Biochemist: The target is an ACT domain-containing protein from Tistrella: MLTATLSTTTAHLAPAAEAVAPATACFFVVAAAEVGTMSRVLEVFALRSLLPSRWHSQRVGGRADEVHIDVQLDDVVPGEAEKLARKLRQLVEVRQVLITFKAVAD

The starting binder is a nanobody: QWQLVESGGGLVQAGGSLRLSCTASGFTLSDALTGWYRQTAGNEREWVAFITPSGRTKYADSVKGRFTISRDNAKNTVYLQMNSLKPEDTAVYYCAALALTPSSETHWGQGTPVTVSS

Predicted structure:
């Protein structure tokens, strides 16, 4: 089940595997706002030799001890994106990870 | 604006060494994931090495033990020391960086060509 509720990832391709076609993955990460949290999130991608194309972060709730991190990774197959999400969820600081996929031309 | 400028490419004989430099302006490499990629004609870009904001490094298997990535924060510059060069290292080398600012996109340099002759 994809977030952004009405994702179209599974409806558009021959799905012998959802990993058949590369797409742009958008990771939404909710984590504790601690020193080093953002670096550790970024290192999940770097240690798998991946360079995100976009990064946006925001502290939430006026110092409510959370940071929301939006990470965009281009040209990734969905199976690899799911592996990355599992790695992100293993970080002590990370509370939630959601993935959505978008059209390349966007 | 934001810019990455590579230098240090050129022609070198096999077994030789080159040091590539990537200097940033408009943002700080100590707060960025910075890496080197290379590309030969007709092929996709191949990742070569990364250095993280904390200074951790990672290398492609094809260059481990021969290439070293490093960063000089005072000069806002990342280096790729390439030793024991082989003809198959011939490529255009690109620097790329993604800063950990609240809103950031990956920036690429224009590339510096490296030719390794036998």
């Amino acid at each position: 089940m994809l977030t952004a509720t009405l994702s179209t990832t599974t409806a558009h391709l021959a799905p012998a595997a959802e990993a058949v076609a590369p797409a742009t993955a958008c990771f939404f990460v909710v984590a504790a706002a601690e020193v080093g949290t953002m670096s550790r999130v970024l290192e999940v991608f770097a240690l798998r030799s991946l360079l995100p194309s976009r990064w946006h972060s925001q502290r939430v709730g006026g110092r409510a001890d959370e940071v929301h991190i939006d990470v965009q990774l281009d040209d990734v197959v969905p199976g690899e994106a799911e592996k990355l999400a599992r790695k992100l969820r293993q970080l002590v600081e990370v509370r939630q990870v959601l993935i959505t996929f978008k059209a390349v031309a966007d | 604006q934001w810019q990455l400028v590579e230098s240090g490419g050129g022609l070198v004989q096999a077994g030789g060494s080159l040091r590539l430099s990537c200097t940033a302006s408009g943002f700080t490499l100590s707060d960025a994931l910075t890496g080197w990629y290379r590309q030969t004609a007709g092929n996709e870009r191949e990742w070569v090495a990364f250095i993280t904001p904390s200074g951790r490094t990672k290398y492609a298997d094809s260059v481990k033990g021969r290439f070293t990535i490093s960063r000089d924060n005072a000069k806002n510059t990342v280096y790729l020391q390439m030793n024991s060069l082989k003809p198959e290292d011939t490529a255009v080398y690109y620097c790329a960086a993604l800063a950990l600012t609240p809103s950031s996109e990956t920036h690429w340099g224009q590339g510096t060509p490296v030719t390794v002759s036998s």

Numbering each chain sequentially, how does it sit?

Structural biologist: Every structure and binding effect here is computed rather than measured. The nanobody covers a target helix, loop and strand. Its L33 in CDR1 and F50 in CDR2 lie against target A46 and L51, while binder T52, S54 and R56 engage target E43. CDR3 follows the target strand from S53 to S57, making backbone hydrogen bonds.

Biochemist: Would you tag the binder variant F50S as better, worse or a tie?

Structural biologist: Far worse, by prediction. The phenylalanine ring rests on target A46, S49, L50 and L51, and with serine the nanobody cannot be placed reliably. A small polar side chain probably leaves too much of that patch uncovered.

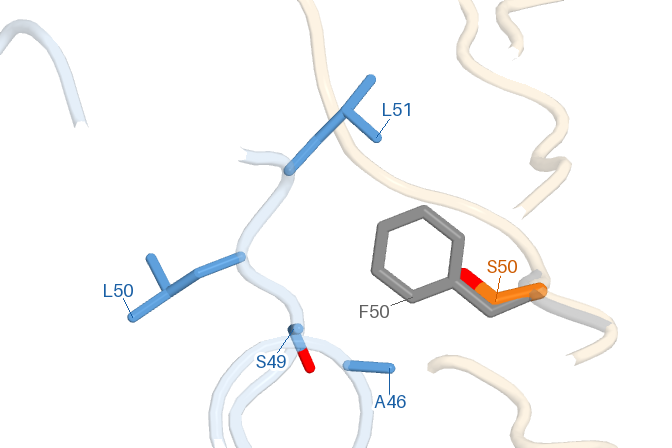
F50S overlaid on the earlier pose, with the old side chain gray, the new one orange, and target A46, S49, L50 and L51 blue. Dashes in these pictures mark polar contacts in a single prediction; the text follows the consensus of the predictions, so the two can differ.

Biochemist: Does K58L improve or worsen binding?

Structural biologist: It improves predicted binding and becomes the current lead. This CDR2 lysine touches target L47 and hydrogen-bonds to its backbone and to target S49. Leucine gives up those bonds and nestles against A46 and L47, while binder W108 loses contact with target L51. Nonpolar packing seems to suit this end of the helix.

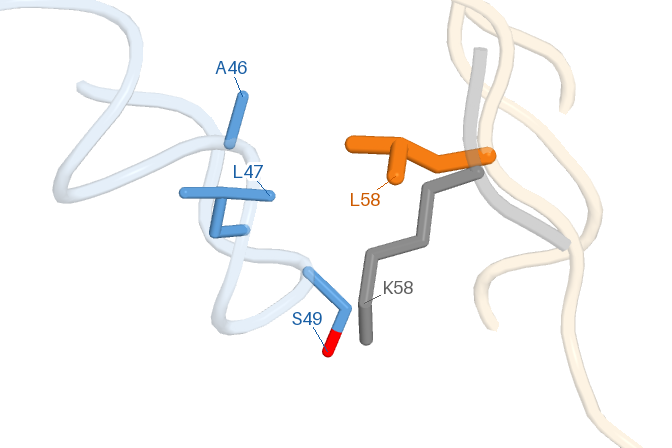
K58L beside target A46, L47 and S49.

Biochemist: Does adding S103D hold the target more firmly than the current lead does?

Structural biologist: Yes, more firmly in the model, so it is kept. Both residues at this CDR3 position only graze target W55 and H56, and binder E105 stops packing against target R54. Negative charge near that arginine might help, but no new contact explains the gain.

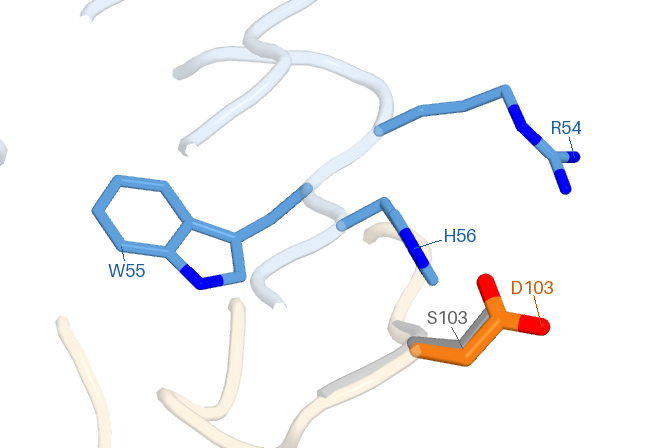
S103D with target R54, W55 and H56, the old binder overlaid on the new pose.

Biochemist: Better, worse or a tie for T34V?

Structural biologist: Predicted better, so the current lead is now K58L+S103D+T34V. Neither residue at this CDR1 position touches the target steadily, though binder D103 gains a salt bridge to target R54. Replacing a hydroxyl with a methyl may act indirectly, through the nanobody's own packing.

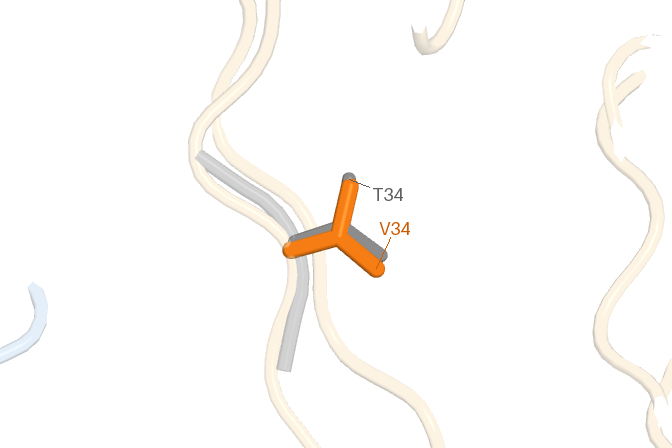
T34V, with no target residue close enough to draw.

Biochemist: Can you tell me whether L33V improves or worsens binding?

Structural biologist: It greatly worsens predicted binding. Valine still meets target L42, A46 and L51, but binder Y37, P53 and T106 lose their packing against target L51, L42 and S53, respectively. The shorter side chain may make the surrounding interface settle differently.

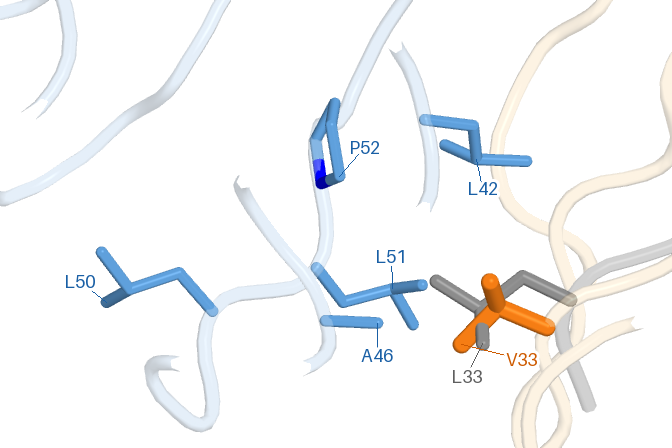
L33V among target L42, A46, L50, L51 and P52.

Biochemist: I'm curious whether T101S leaves the target more firmly bound.

Structural biologist: No, about as firmly in the prediction, so threonine stays. Either residue only brushes target W55 and S57. Binder L100 picks up target M38, without evident benefit.

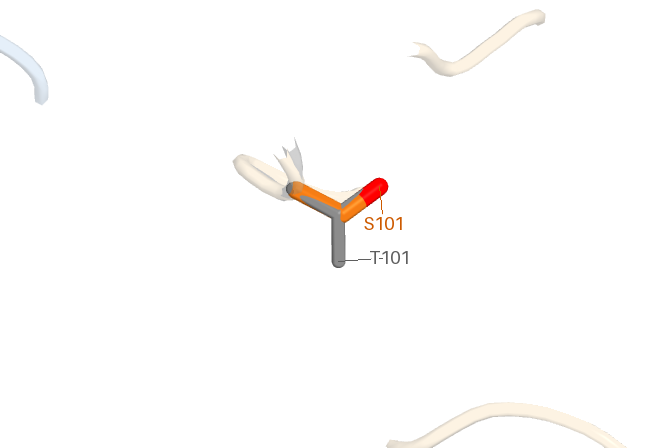
T101S, with no target residue within drawing range.

Biochemist: How would you tag T101Q?

Structural biologist: A predicted tie. Glutamine is longer, yet it skims target W55 and S57 just as threonine does, suggesting that this side chain contributes little.

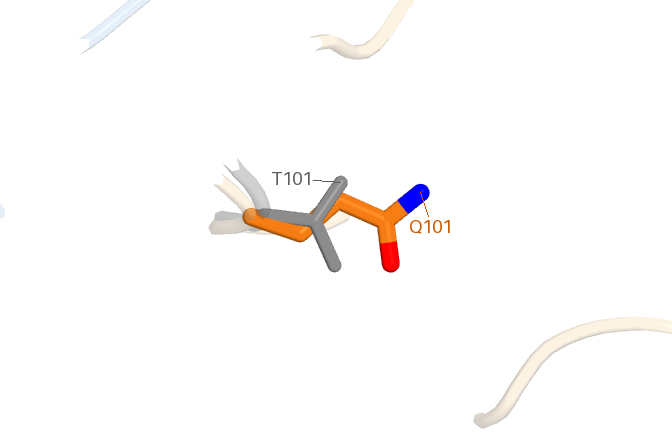
T101Q, with no target residue near enough to show.

Biochemist: Does T52F help or hurt binding?

Structural biologist: It hurts badly in the model. Threonine in CDR2 packs against target E43 and hydrogen-bonds to it. Phenylalanine touches E43 and A46 but cannot make that bond. Binder S54 also loses its bond to E43, and binder P53 and R56 come away from target L42 and L47. The ring probably disrupts a snug polar arrangement around the glutamate.

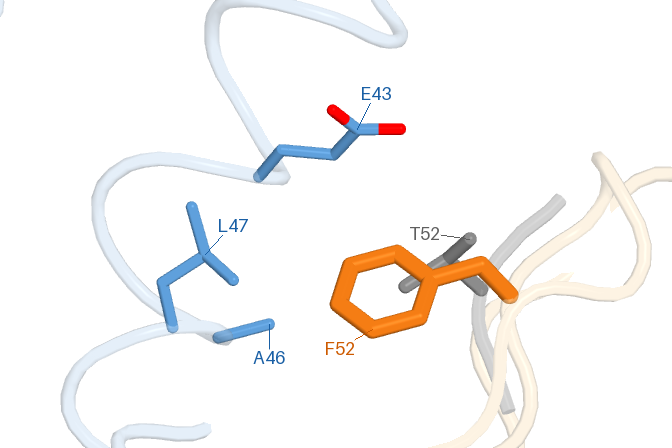
T52F beside target E43, A46 and L47.

Biochemist: Would P102S grip more firmly than the current lead?

Structural biologist: No, the expected grip is about the same, and proline stays. Both residues hydrogen-bond through their backbone to target H56 and S57, which may explain the tolerance. Binder L100 gains contact with target M38, and binder T101 a backbone bond to target W55, to no clear advantage.

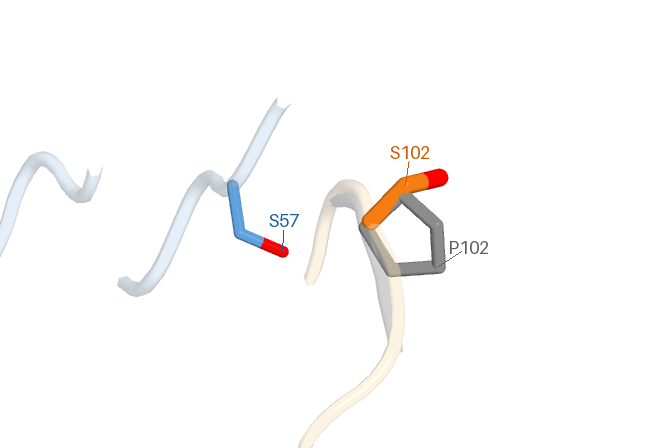
P102S next to target S57.

Biochemist: Is S104G better, worse or a tie?

Structural biologist: Far worse, as computed. Serine pairs backbone to backbone with target W55, and the glycine variant finds no dependable pose. Glycine could make the same bond, so that contact alone doesn't explain it. Its flexibility may loosen this stretch of CDR3.

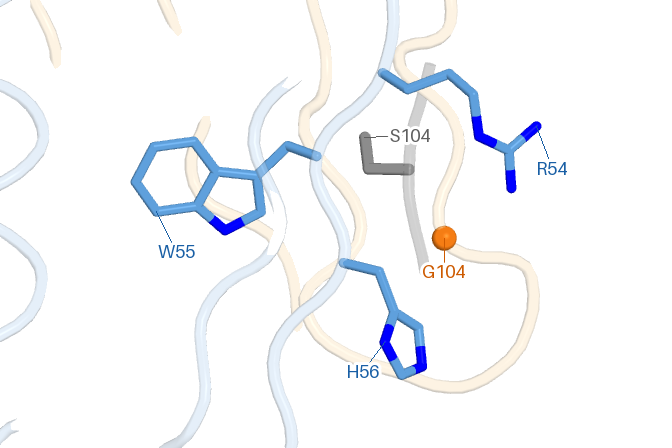
S104G alongside target R54, W55 and H56.

Biochemist: Does L98I strengthen or weaken binding?

Structural biologist: It weakens predicted binding. This CDR3 leucine lies against target P52 and W55. Isoleucine keeps both and adds R54, so touching more residues is no guarantee of a gain. Branching nearer the backbone may fit less comfortably.

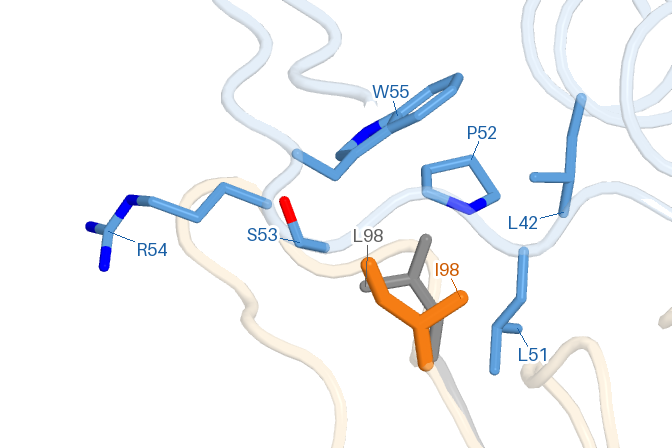
L98I with target L42 and L51 through W55.

Biochemist: Is the target held more firmly with T106F?

Structural biologist: No, far less firmly, by prediction. Threonine contacts target L51 and S53, hydrogen-bonds to the backbone of P52, and pairs its own backbone with that of S53. With phenylalanine, no reliable placement emerges. The ring lacks a hydroxyl and probably crowds the strand pairing.

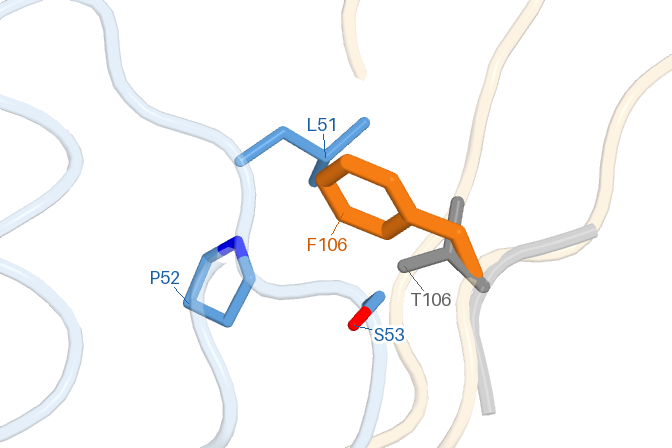
T106F overlaid on the earlier pose, with target L51, P52 and S53.

Biochemist: Which tag does E105R get?

Structural biologist: Much worse in the model. Glutamate leans on target R54 and forms a salt bridge with it. Arginine puts a positive charge beside that same residue, so repulsion is the likely cause.

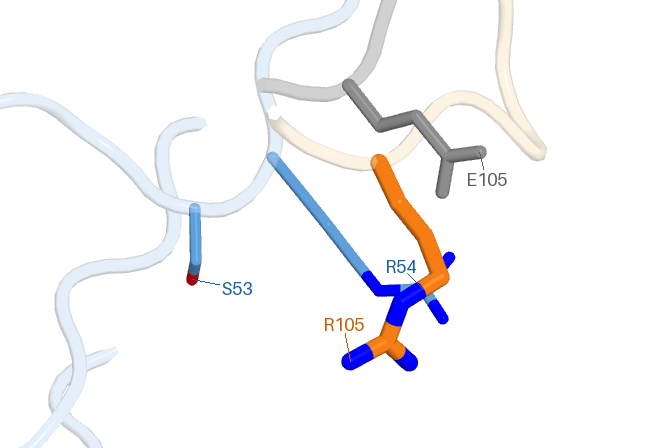
E105R near target S53 and R54.

Biochemist: Does F50V improve or worsen things?

Structural biologist: It sharply worsens expected binding. Where phenylalanine spans target A46, S49, L50 and L51, valine scarcely reaches A46, and binder L58 loses its contact with A46 too. Taken with serine, this suggests that the site needs the ring's size as well as its nonpolar character.

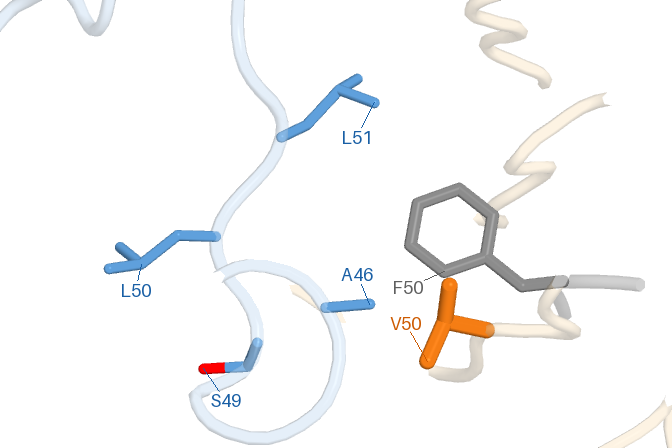
F50V with target A46, S49, L50 and L51.

Biochemist: I'd like to know whether L33N binds more firmly than the current lead.

Structural biologist: No, it is predicted to bind far less firmly. Leucine's contacts with target L42, A46 and L51 vanish, asparagine makes no lasting replacements, and the nanobody sits differently. Since valine also fares poorly, both leucine's shape and its hydrophobicity seem to matter.

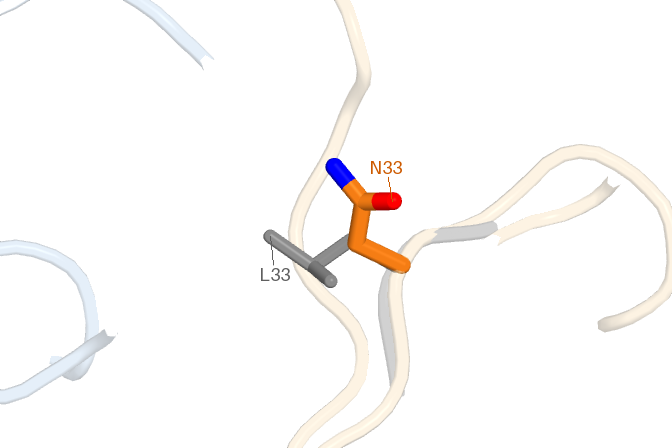
L33N, the old binder overlaid on the new pose, with no target residue close enough to draw.

Biochemist: Better, worse or a tie for E105H?

Structural biologist: A computed tie, so glutamate stays. Histidine only grazes target S53 and R54. The salt bridges from binder E105 and D103 to R54 both go, while binder L100 gains target M38. Those bridges therefore look dispensable here, and arginine's penalty more likely reflects its added positive charge.

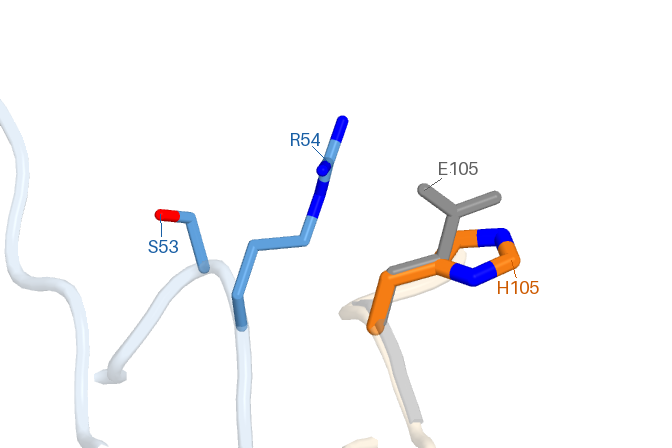
E105H near target S53 and R54.

Biochemist: Can you tell me whether L98Y helps or hurts?

Structural biologist: It hurts predicted binding severely. Leucine fits against target P52 and W55, whereas the tyrosine variant has no trustworthy pose. Together with isoleucine, that points to a site selective for shape, probably too tight for the ring.

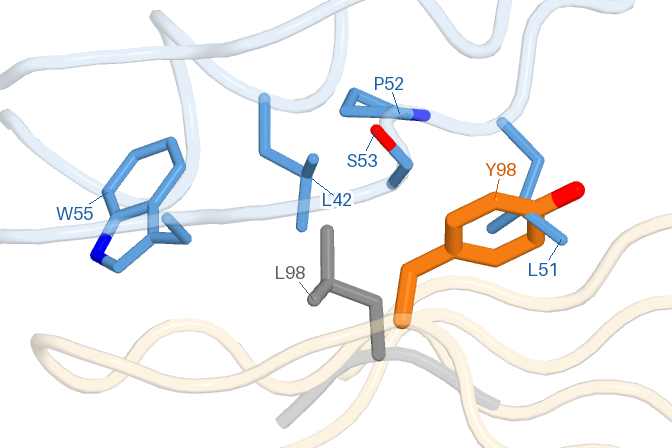
L98Y overlaid on the earlier pose, with target L42, L51, P52, S53 and W55.

Biochemist: Which design ranks best overall?

Structural biologist: T34V+K58L+S103D, which has a confidently modeled interface and is predicted to be far better than the start: QWQLVESGGGLVQAGGSLRLSCTASGFTLSDALVGWYRQTAGNEREWVAFITPSGRTLYADSVKGRFTISRDNAKNTVYLQMNSLKPEDTAVYYCAALALTPDSETHWGQGTPVTVSS

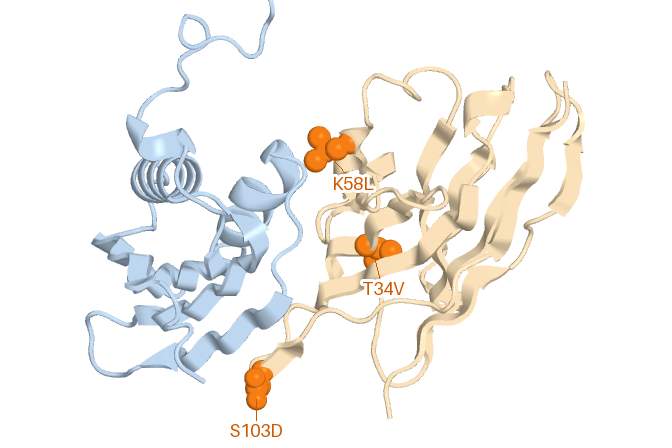
The whole final complex, with the target pale blue, the binder pale orange, and the side chains of T34V+K58L+S103D as orange spheres.

Biochemist: So what does this target want from a binder?

Structural biologist: The predictions favor well-fitted nonpolar side chains: binder L33 and F50 over target A46 and L51, L58 against target A46 and L47, and L98 against target P52 and W55. They favor threonine at binder 52, bonding to target E43, and a CDR3 that pairs with the target strand, keeping S104 and T106. Binder D103, near target R54, and V34, without steady target contact, are also preferred, though the reasons are less certain.

Binder 101 and 102 tolerate the polar substitutions tried, and 105 accepts histidine. The models argue against shrinking binder 33 or 50, reshaping 98, placing bulky rings at 52 or 106, using glycine at 104, or setting a positive charge at 105 beside target R54.